The target is the DNA repair protein RecO from Cytophagales.

Target sequence: MLEKTQGIVLGFTKYSETSIICRIFTQKFGLNSYIINGVRQRNRTSARKMALYQPLTILDLVIYYKENKGLLRISDSSIDHPFRSLPFEPKKSSIALFLTEILRKALQEEGANEELFDFLTKSMIFLDDVETEYENFHIQFLLKLIPFLGFGVDSAEEFFELERPQFEINKMTTDYVNALMKLEYSDYLPMNGKMRRMFLYWILAFYRNQLEDFGYIRSLTVLKEIFEED

Starting minibinder sequence: SKLKKYIIIYLRYYRDILAEDGNKGSDIIFAIIEIIENAPDDLDKLLEIVEKAFKIIANDDDDEEFYYMLYFLYNILKFEYKKKK

Predicted complex (target, then binder):
Amino acid sequence: MLEKTQGIVLGFTKYSETSIICRIFTQKFGLNSYIINGVRQRNRTSARKMALYQPLTILDLVIYYKENKGLLRISDSSIDHPFRSLPFEPKKSSIALFLTEILRKALQEEGANEELFDFLTKSMIFLDDVETEYENFHIQFLLKLIPFLGFGVDSAEEFFELERPQFEINKMTTDYVNALMKLEYSDYLPMNGKMRRMFLYWILAFYRNQLEDFGYIRSLTVLKEIFEED
Amino acid sequence: SKLKKYIIIYLRYYRDILAEDGNKGSDIIFAIIEIIENAPDDLDKLLEIVEKAFKIIANDDDDEEFYYMLYFLYNILKFEYKKKK
Repeated sequence: MLEKTQGIVLGFTKYSETSIICRIFTQKFGLNSYIINGVRQRNRTSARKMALYQPLTILDLVIYYKENKGLLRISDSSIDHPFRSLPFEPKKSSIALFLTEILRKALQEEGANEELFDFLTKSMIFLDDVETEYENFHIQFLLKLIPFLGFGVDSAEEFFELERPQFEINKMTTDYVNALMKLEYSDYLPMNGKMRRMFLYWILAFYRNQLEDFGYIRSLTVLKEIFEED
Repeated sequence: SKLKKYIIIYLRYYRDILAEDGNKGSDIIFAIIEIIENAPDDLDKLLEIVEKAFKIIANDDDDEEFYYMLYFLYNILKFEYKKKK
């Protein structure tokens, strides 16, 4: 049955010489696998088609949907939001690489969830549009993502009970974590680099301990090096 | 240069992945980084080196991190080169 939905690309793997299997989280049907043919050839048509299926690309899709089918096909796809800066500006690109790894590991078996889909797409569009003061974006993203992963955590104090931080729990650290959870991305929260690393490592420890096979995020080194070069 | 710097950052990232997996390709990346350090600061020449390097280290066992590295690295190199012009 042909179904229209938006989707966000989470990743792909090689499949035969000219194809990929692409993991796309769609608004209507959640995370599914799609076979994409004719994307790994050396020609302009293949390159243009492959550009649609790069990580974090937001697509308008027409799919041949069948429940419980392990590998689906796409009838039509087009870019819903052409990125202007996200994959191209070094700092934003390093955040994108980092979040691609995060989402691939965190959303391995995710069903339909319109609120999660809205969160993911609006977050990427914000990162693409923002010009300055986005150093906390990935930390805020990770904190805002946690409720969607099945943890009913509404406050810093609840997070501290689930993953005890190595830093001192006091009014200041509690207020910072609550702010990071609740502020919009556009609400600037001043924070030095040491404090950012402290919260980031604690949040990643939460992910490692609470999610199966999450592990360590390898792309974190790229993010750190690119941000420290300024 | 910023072009070389970004290439080296991403090559170190992939080297560490290969080393964790016990892949011999991690040793080859050390040599590639040295070649990049000594190369002309020209996008076309740097991309040629990177493309040749990928042919040497790429294989059927490569995972998605390799392809994401290529995608993001190429995009930022083209962005930075355009800024220099």

All structures and outcomes here come from computational prediction, not measurement.

## Trial 1

Which way does I17Q+K55L+E80D move predicted binding from the baseline, for now the starting design? It deteriorates sharply.

In the binder's first helix, I17 rests against target R218, which the polar glutamine only grazes. In the fourth helix, the shorter D80 loses the contact E80 makes with target P90. K55L removes a positive charge near target R42, but any relief is apparently outweighed: the binder shifts and loses salt bridges to target R218 and R104.

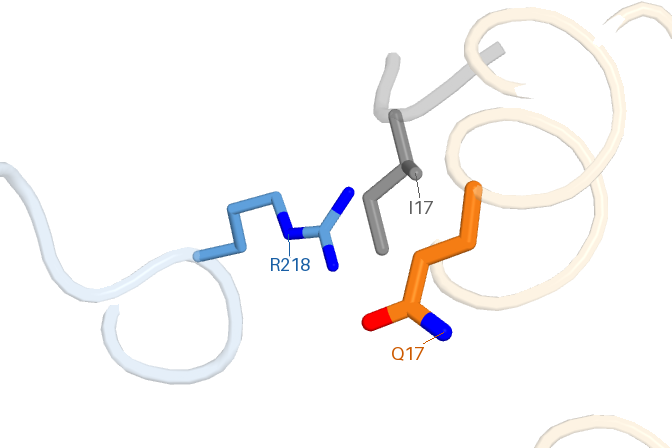
I17Q beside target R218, with the old side chain gray, the new one orange and target residues blue. Dashes in these pictures mark polar contacts in a single prediction; a bond that most other predictions lack is treated as absent in the text.

## Trial 2

If I introduce K2E+Y67W+E80N, does predicted binding go down? Yes, it drops steeply.

The larger W67, in the fourth helix, keeps target F12 and also reaches target K14. However, N80 leaves target P90, and K2E puts a negative charge near the target's acidic tail, where binder K5 loses its salt bridge to E229. These losses may outweigh the added packing.

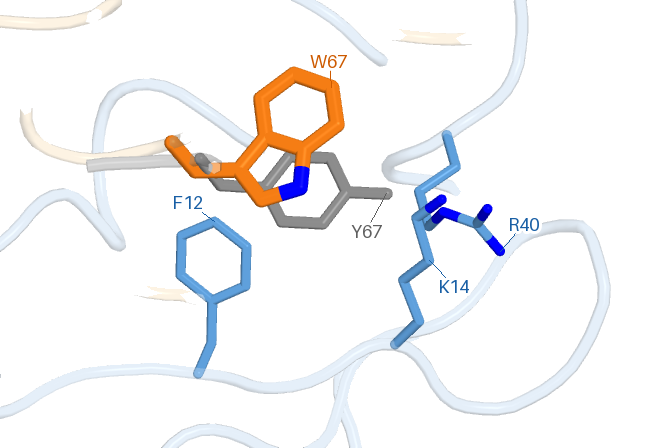
Y67W with target F12, K14 and R40.

## Trial 3

Does I9R+Y13D+K55E reduce predicted affinity? Yes, severely, and the model cannot place the binder reliably.

In the baseline, binder I9 lies against target V222 and E225, while Y13 covers target L97, R218, S219 and V222. Putting charges onto this partly hydrophobic surface is a plausible cause, although the third-helix substitution K55E cannot be cleared.

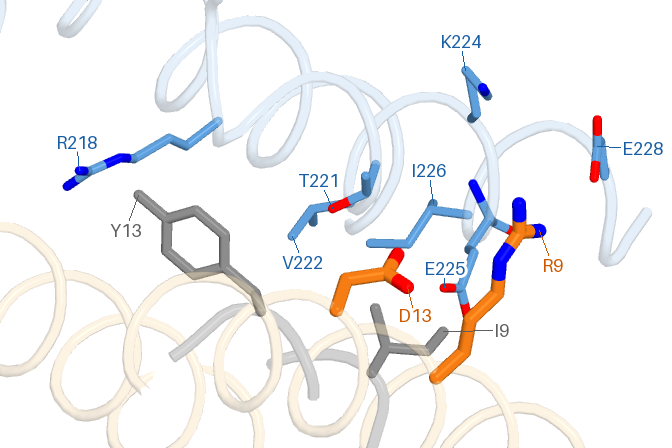
Y13D and I9R laid onto the baseline pose, with target residues including R218, V222 and E225.

## Trial 4

Is K4L+E20D+F79R worth synthesizing for tighter binding? No, it is predicted to bind much more weakly.

Binder position 4 has no lasting contact either way. D20 keeps the salt bridge to target R218, but neighboring binder D21 loses its own. In the fourth helix, R79 gives up the phenylalanine's packing on target P90, stays against F88, and gains a hydrogen bond to the R84 backbone and a salt bridge to E89. These exchanges do not clearly explain so large a decline.

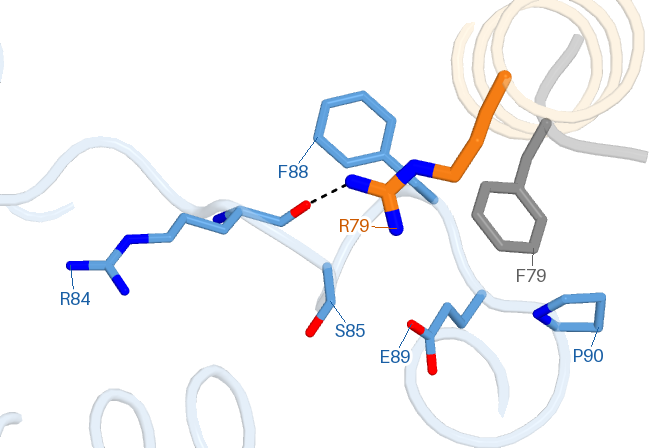
F79R with target R84, F88, E89 and P90.

## Trial 5

True or false: I28L+P40G+F79R is predicted to bind less tightly than the baseline? True, it binds less tightly in the model.

R79 again meets target F88 and the R84 backbone, while binder E20 loses its salt bridge to target R218. Binder positions 28, in the second helix, and 40, in a loop, sit off the interface. Any effect from them is presumably indirect, perhaps through a floppier loop when glycine replaces proline.

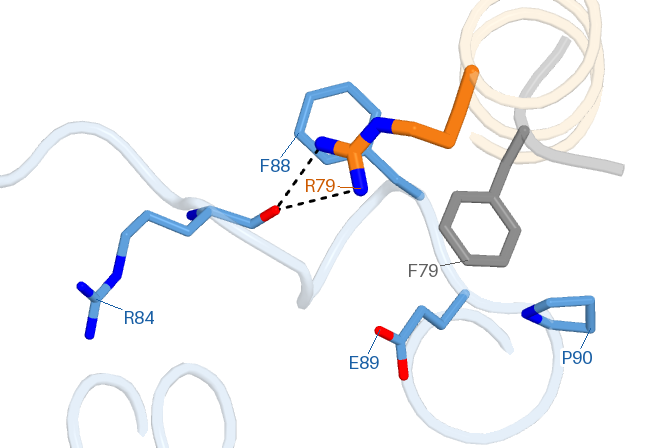
F79R among target R84, F88, E89 and P90.

## Trial 6

What is the effect of I9V+I76D+F79Y on predicted affinity? There is no discernible change.

Binder V9 keeps the isoleucine's contacts with target V222 and E225, and Y79 keeps the phenylalanine's with target F88, E89 and P90. Both substitutions largely preserve the side chain's character. D76 loses target F88 but stays on P90 and hydrogen-bonds to S93, which may compensate. The baseline stands.

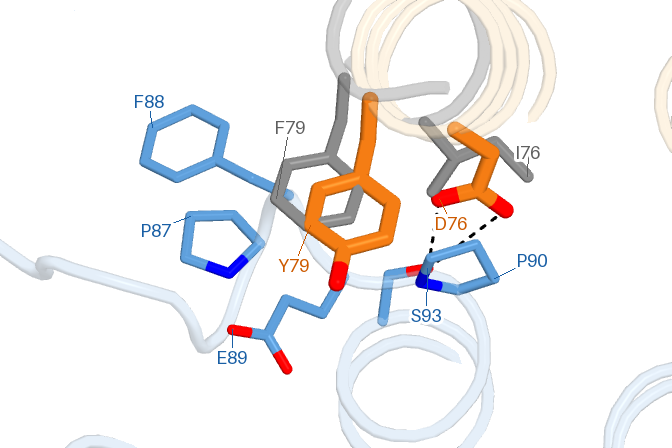
I76D and F79Y with target F88, E89, P90 and S93.

## Trial 7

In which direction does K5R+F72Q+F79R take predicted binding? It falls a long way.

Binder F72, in the fourth helix, sits on a nonpolar patch formed by target P87, A96 and L97. Glutamine makes no lasting contact there, and the binder shifts. R5 trades the salt bridge to target E229 for a hydrogen bond to the E225 backbone, and R79 behaves as in trial 5. Losing the aromatic ring at 72 is the likeliest cause.

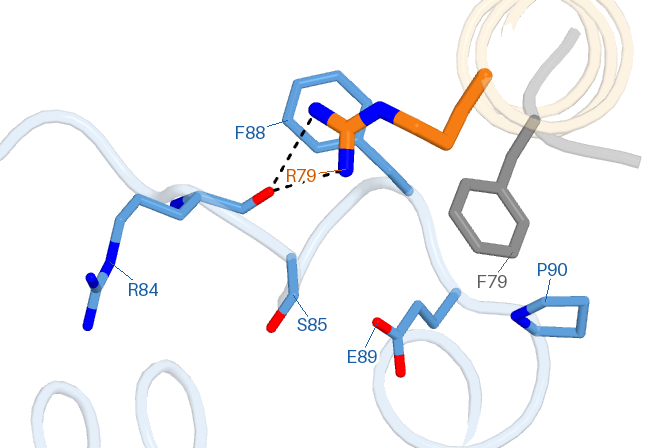
F79R near target R84, S85, F88, E89 and P90.

## Trial 8

So if I introduce K5F+Y71L+F72R, does predicted binding drop? Yes, by a wide margin.

Binder R72 hydrogen-bonds to target S93 but abandons the nonpolar patch. L71 loses the tyrosine's packing against target Q54 and P87, and F5 cannot form a salt bridge with target E229. The binder shifts again, suggesting that the new hydrogen bond is poor compensation for the lost rings and charge pair.

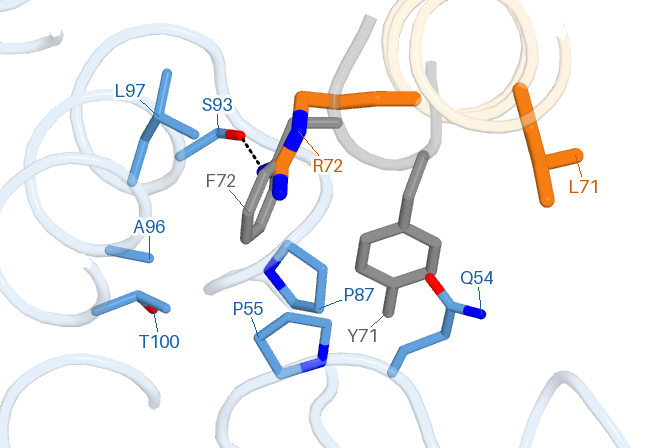
F72R and Y71L with target Q54, P87, S93, A96 and L97.

## Trial 9

Does I9T+R12E+Y13E lower predicted affinity? Yes, drastically, leaving no trustworthy model of the complex.

All three substitutions lie in the binder's first helix. T9 and E13 bring polar groups to positions that cover target V222. R12E turns the salt-bridge partner of target E225 into a like charge. Poorer packing and repulsion could both contribute.

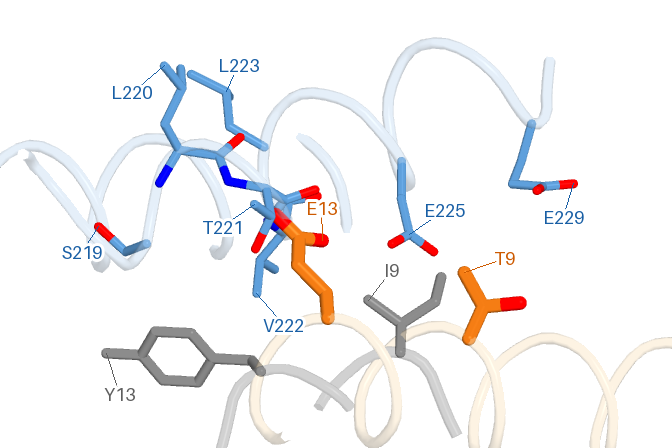
Y13E and I9T laid onto the baseline pose, with target residues including S219, V222 and E225.

## Trial 10

Is Y10F+M69I+F79R worth making if my goal is tighter binding? Yes, it is predicted to bind more tightly.

Binder Y10 touches target L97 and V222. Without the hydroxyl, F10 also contacts target P90, S93, S94 and I226, so the plain ring may settle more easily between the target's helices. I69 reaches target L97, whereas methionine has no lasting contact. In the loop before the fourth helix, binder D62 gains salt bridges to target K14 and R40.

R79 repeats its contacts with target R84 and F88. Since it also appears in weaker variants, the new hydrophobic packing is the more likely source of the gain, though nothing isolates it. All three substitutions enter the baseline.

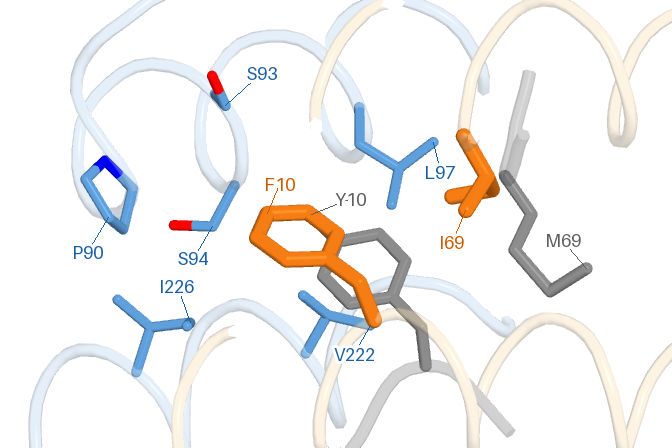
Y10F and M69I with target P90, S93, S94, L97, V222 and I226.

## Trial 11

True or false: D60G+F72M+K83R has weaker predicted binding than the new baseline? True, it is weaker.

Binder M72 keeps target S93 but loses P87 and L97, suggesting that a flexible hydrophobic chain fills this site less well than a ring. D60G removes a charge from the binder's loop, and nearby D62 loses its salt bridges. Binder position 83 stays off the interface.

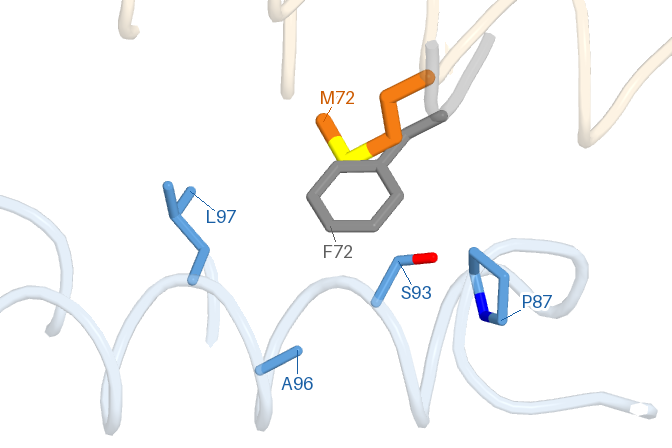
F72M with target P87, S93, A96 and L97.

## Trial 12

How does I17L+K55D+N59F affect predicted affinity? It decreases greatly.

Binder L17 still lies against target R218, and D55 only brushes target R42. In the loop, F59 gains a hydrogen bond to target R40 through its backbone, while binder D62 loses its salt bridge to that arginine. A rearranged loop may contribute, but the contacts leave the size of the drop unexplained.

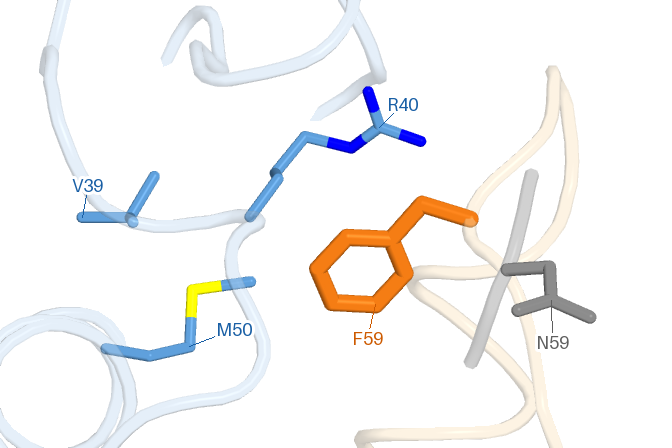
N59F with target V39, R40 and M50, the baseline binder laid onto the new pose.

## Trial 13

Which way does predicted binding go with K5R+D62Y+F72M? It deteriorates.

Binder R5 keeps the salt bridge to target E229. Y62 loses those to target K14 and R40, although binder D61 takes over K14. M72 again loses target P87 and L97, and binder E64 and E65 both part from target R104. Thinner packing and lost charge pairs probably share responsibility.

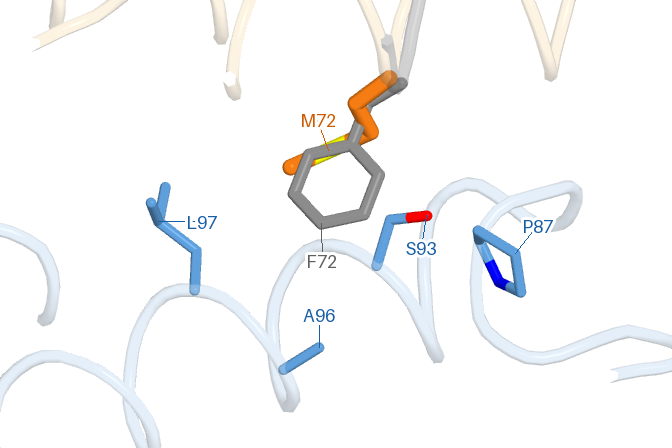
F72M beside target P87, S93, A96 and L97.

## Trial 14

If I introduce Y68T+F72Q+I76V, does predicted binding go down? Yes, it falls sharply.

All three shrink side chains along the binder's fourth helix. T68 keeps target P55 and hydrogen-bonds to Q54, but loses the tyrosine's contacts with target L97 and T100. V76 retains target F88 and P90. Q72 only grazes target P87, so the nonpolar patch again loses its ring, which may account for much of the decline.

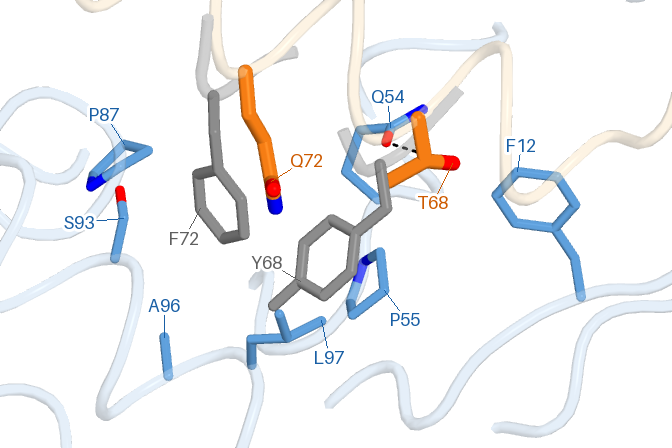
Y68T and F72Q with target residues including Q54, P55, P87 and L97.

## Trial 15

Does K5R+D62N+Y68T reduce predicted affinity? No, it increases in the model.

Binder R5 preserves both packing and a salt bridge with target E229. T68 stays against target P55 and now hydrogen-bonds to target R104. N62 gives up the aspartate's salt bridges, but binder D60 picks up target K14 and binder E64 gains target R23. Binder Y71 also reaches target P55.

The smaller residue at 68 may let its neighbors settle closer, provided F72 is present, as it is here but not in trial 14. No single substitution can take the credit, and all three join the baseline.

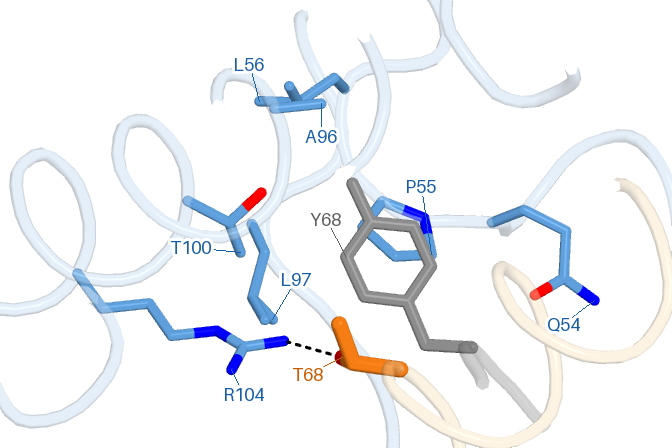
Y68T with target residues including Q54, P55, T100 and R104.

## Trial 16

Is N59F+F72M+I76F worth synthesizing for a tighter complex? No, it is predicted to bind worse.

Binder F76 adds target E89 to the isoleucine's contacts, but M72 loses target P87, A96 and L97 and scarcely meets S93. F59 only brushes target R42, and the salt bridges to target K14 and R23 disappear. Extra bulk at 76 apparently cannot offset these losses.

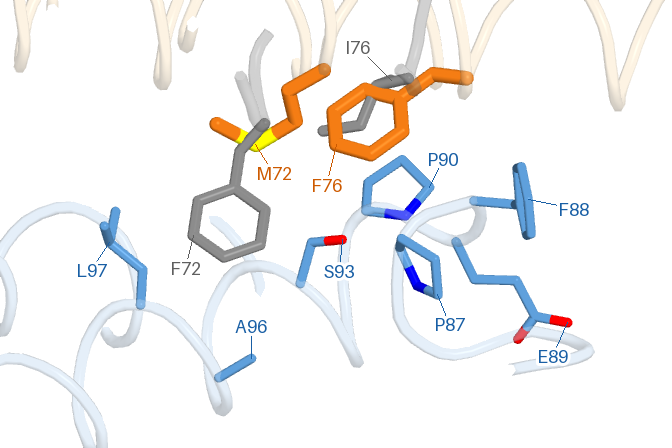
I76F and F72M with target P87, F88, E89, P90, S93, A96 and L97.

## Trial 17

True or false: F10E+Y13F+E20M is predicted to bind less tightly than the baseline? True, by a large margin, and the binder's position becomes too uncertain to interpret.

F10E puts a charge where the binder's ring meets target L97, V222 and I226, making it the leading suspect. E20M also removes the salt-bridge partner of target R218. Y13F is chemically mild, but cannot be judged in this company.

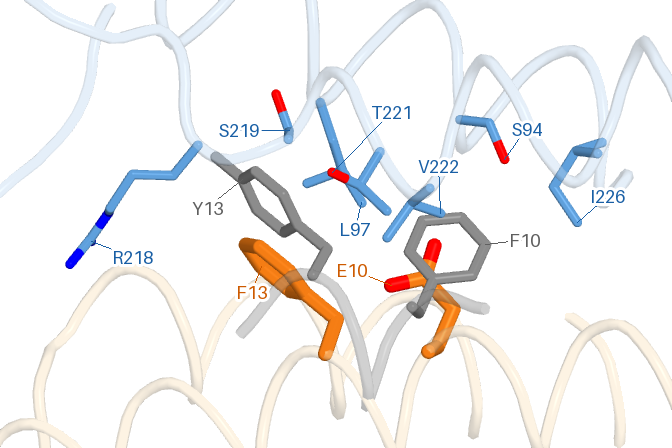
Y13F and F10E laid out with target residues including L97, R218, V222 and I226.

## What the predictions favor

The best design comes from trial 15 and carries K5R+Y10F+D62N+Y68T+M69I+F79R. Its modelled interface is confident, and its predicted binding is far better than the starting design's.

Final sequence: SKLKRYIIIFLRYYRDILAEDGNKGSDIIFAIIEIIENAPDDLDKLLEIVEKAFKIIANDDNDEEFYTILYFLYNILKREYKKKK

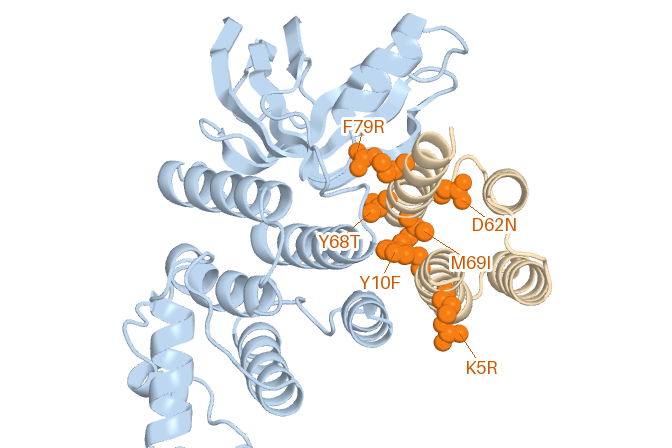
The final complex, with the target pale blue, the binder pale orange and side chains that differ from the start as orange spheres.

The predictions favor a hydrophobic center built from the binder's first and fourth helices. Binder F10, Y13, I69 and F72 surround target L97, while I9, F10 and Y13 cover target V222. Phenylalanine at 72 has the most consistent support, since every variant replacing it fares worse, though always alongside other substitutions. Position 9 appears to accept isoleucine or valine. Binder Y67 and Y71 add aromatic packing on target F12 and P55, respectively.

Around this center, the models favor complementary charges: binder K2 and R5 face target D230 and E229, binder E20 faces target R218, and binder D60, E64 and E65 meet target K14, R23 and R104. Other binder positions seem more adaptable. A small polar threonine fits at 68 when F72 is kept, 76 can be isoleucine or aspartate, and 79 can be aromatic or arginine, each still touching target F88.

The predictions argue against charges at binder positions 9, 10 and 13, against losing the ring at 72, and against trading central packing for an isolated hydrogen bond or a new contact at the edge.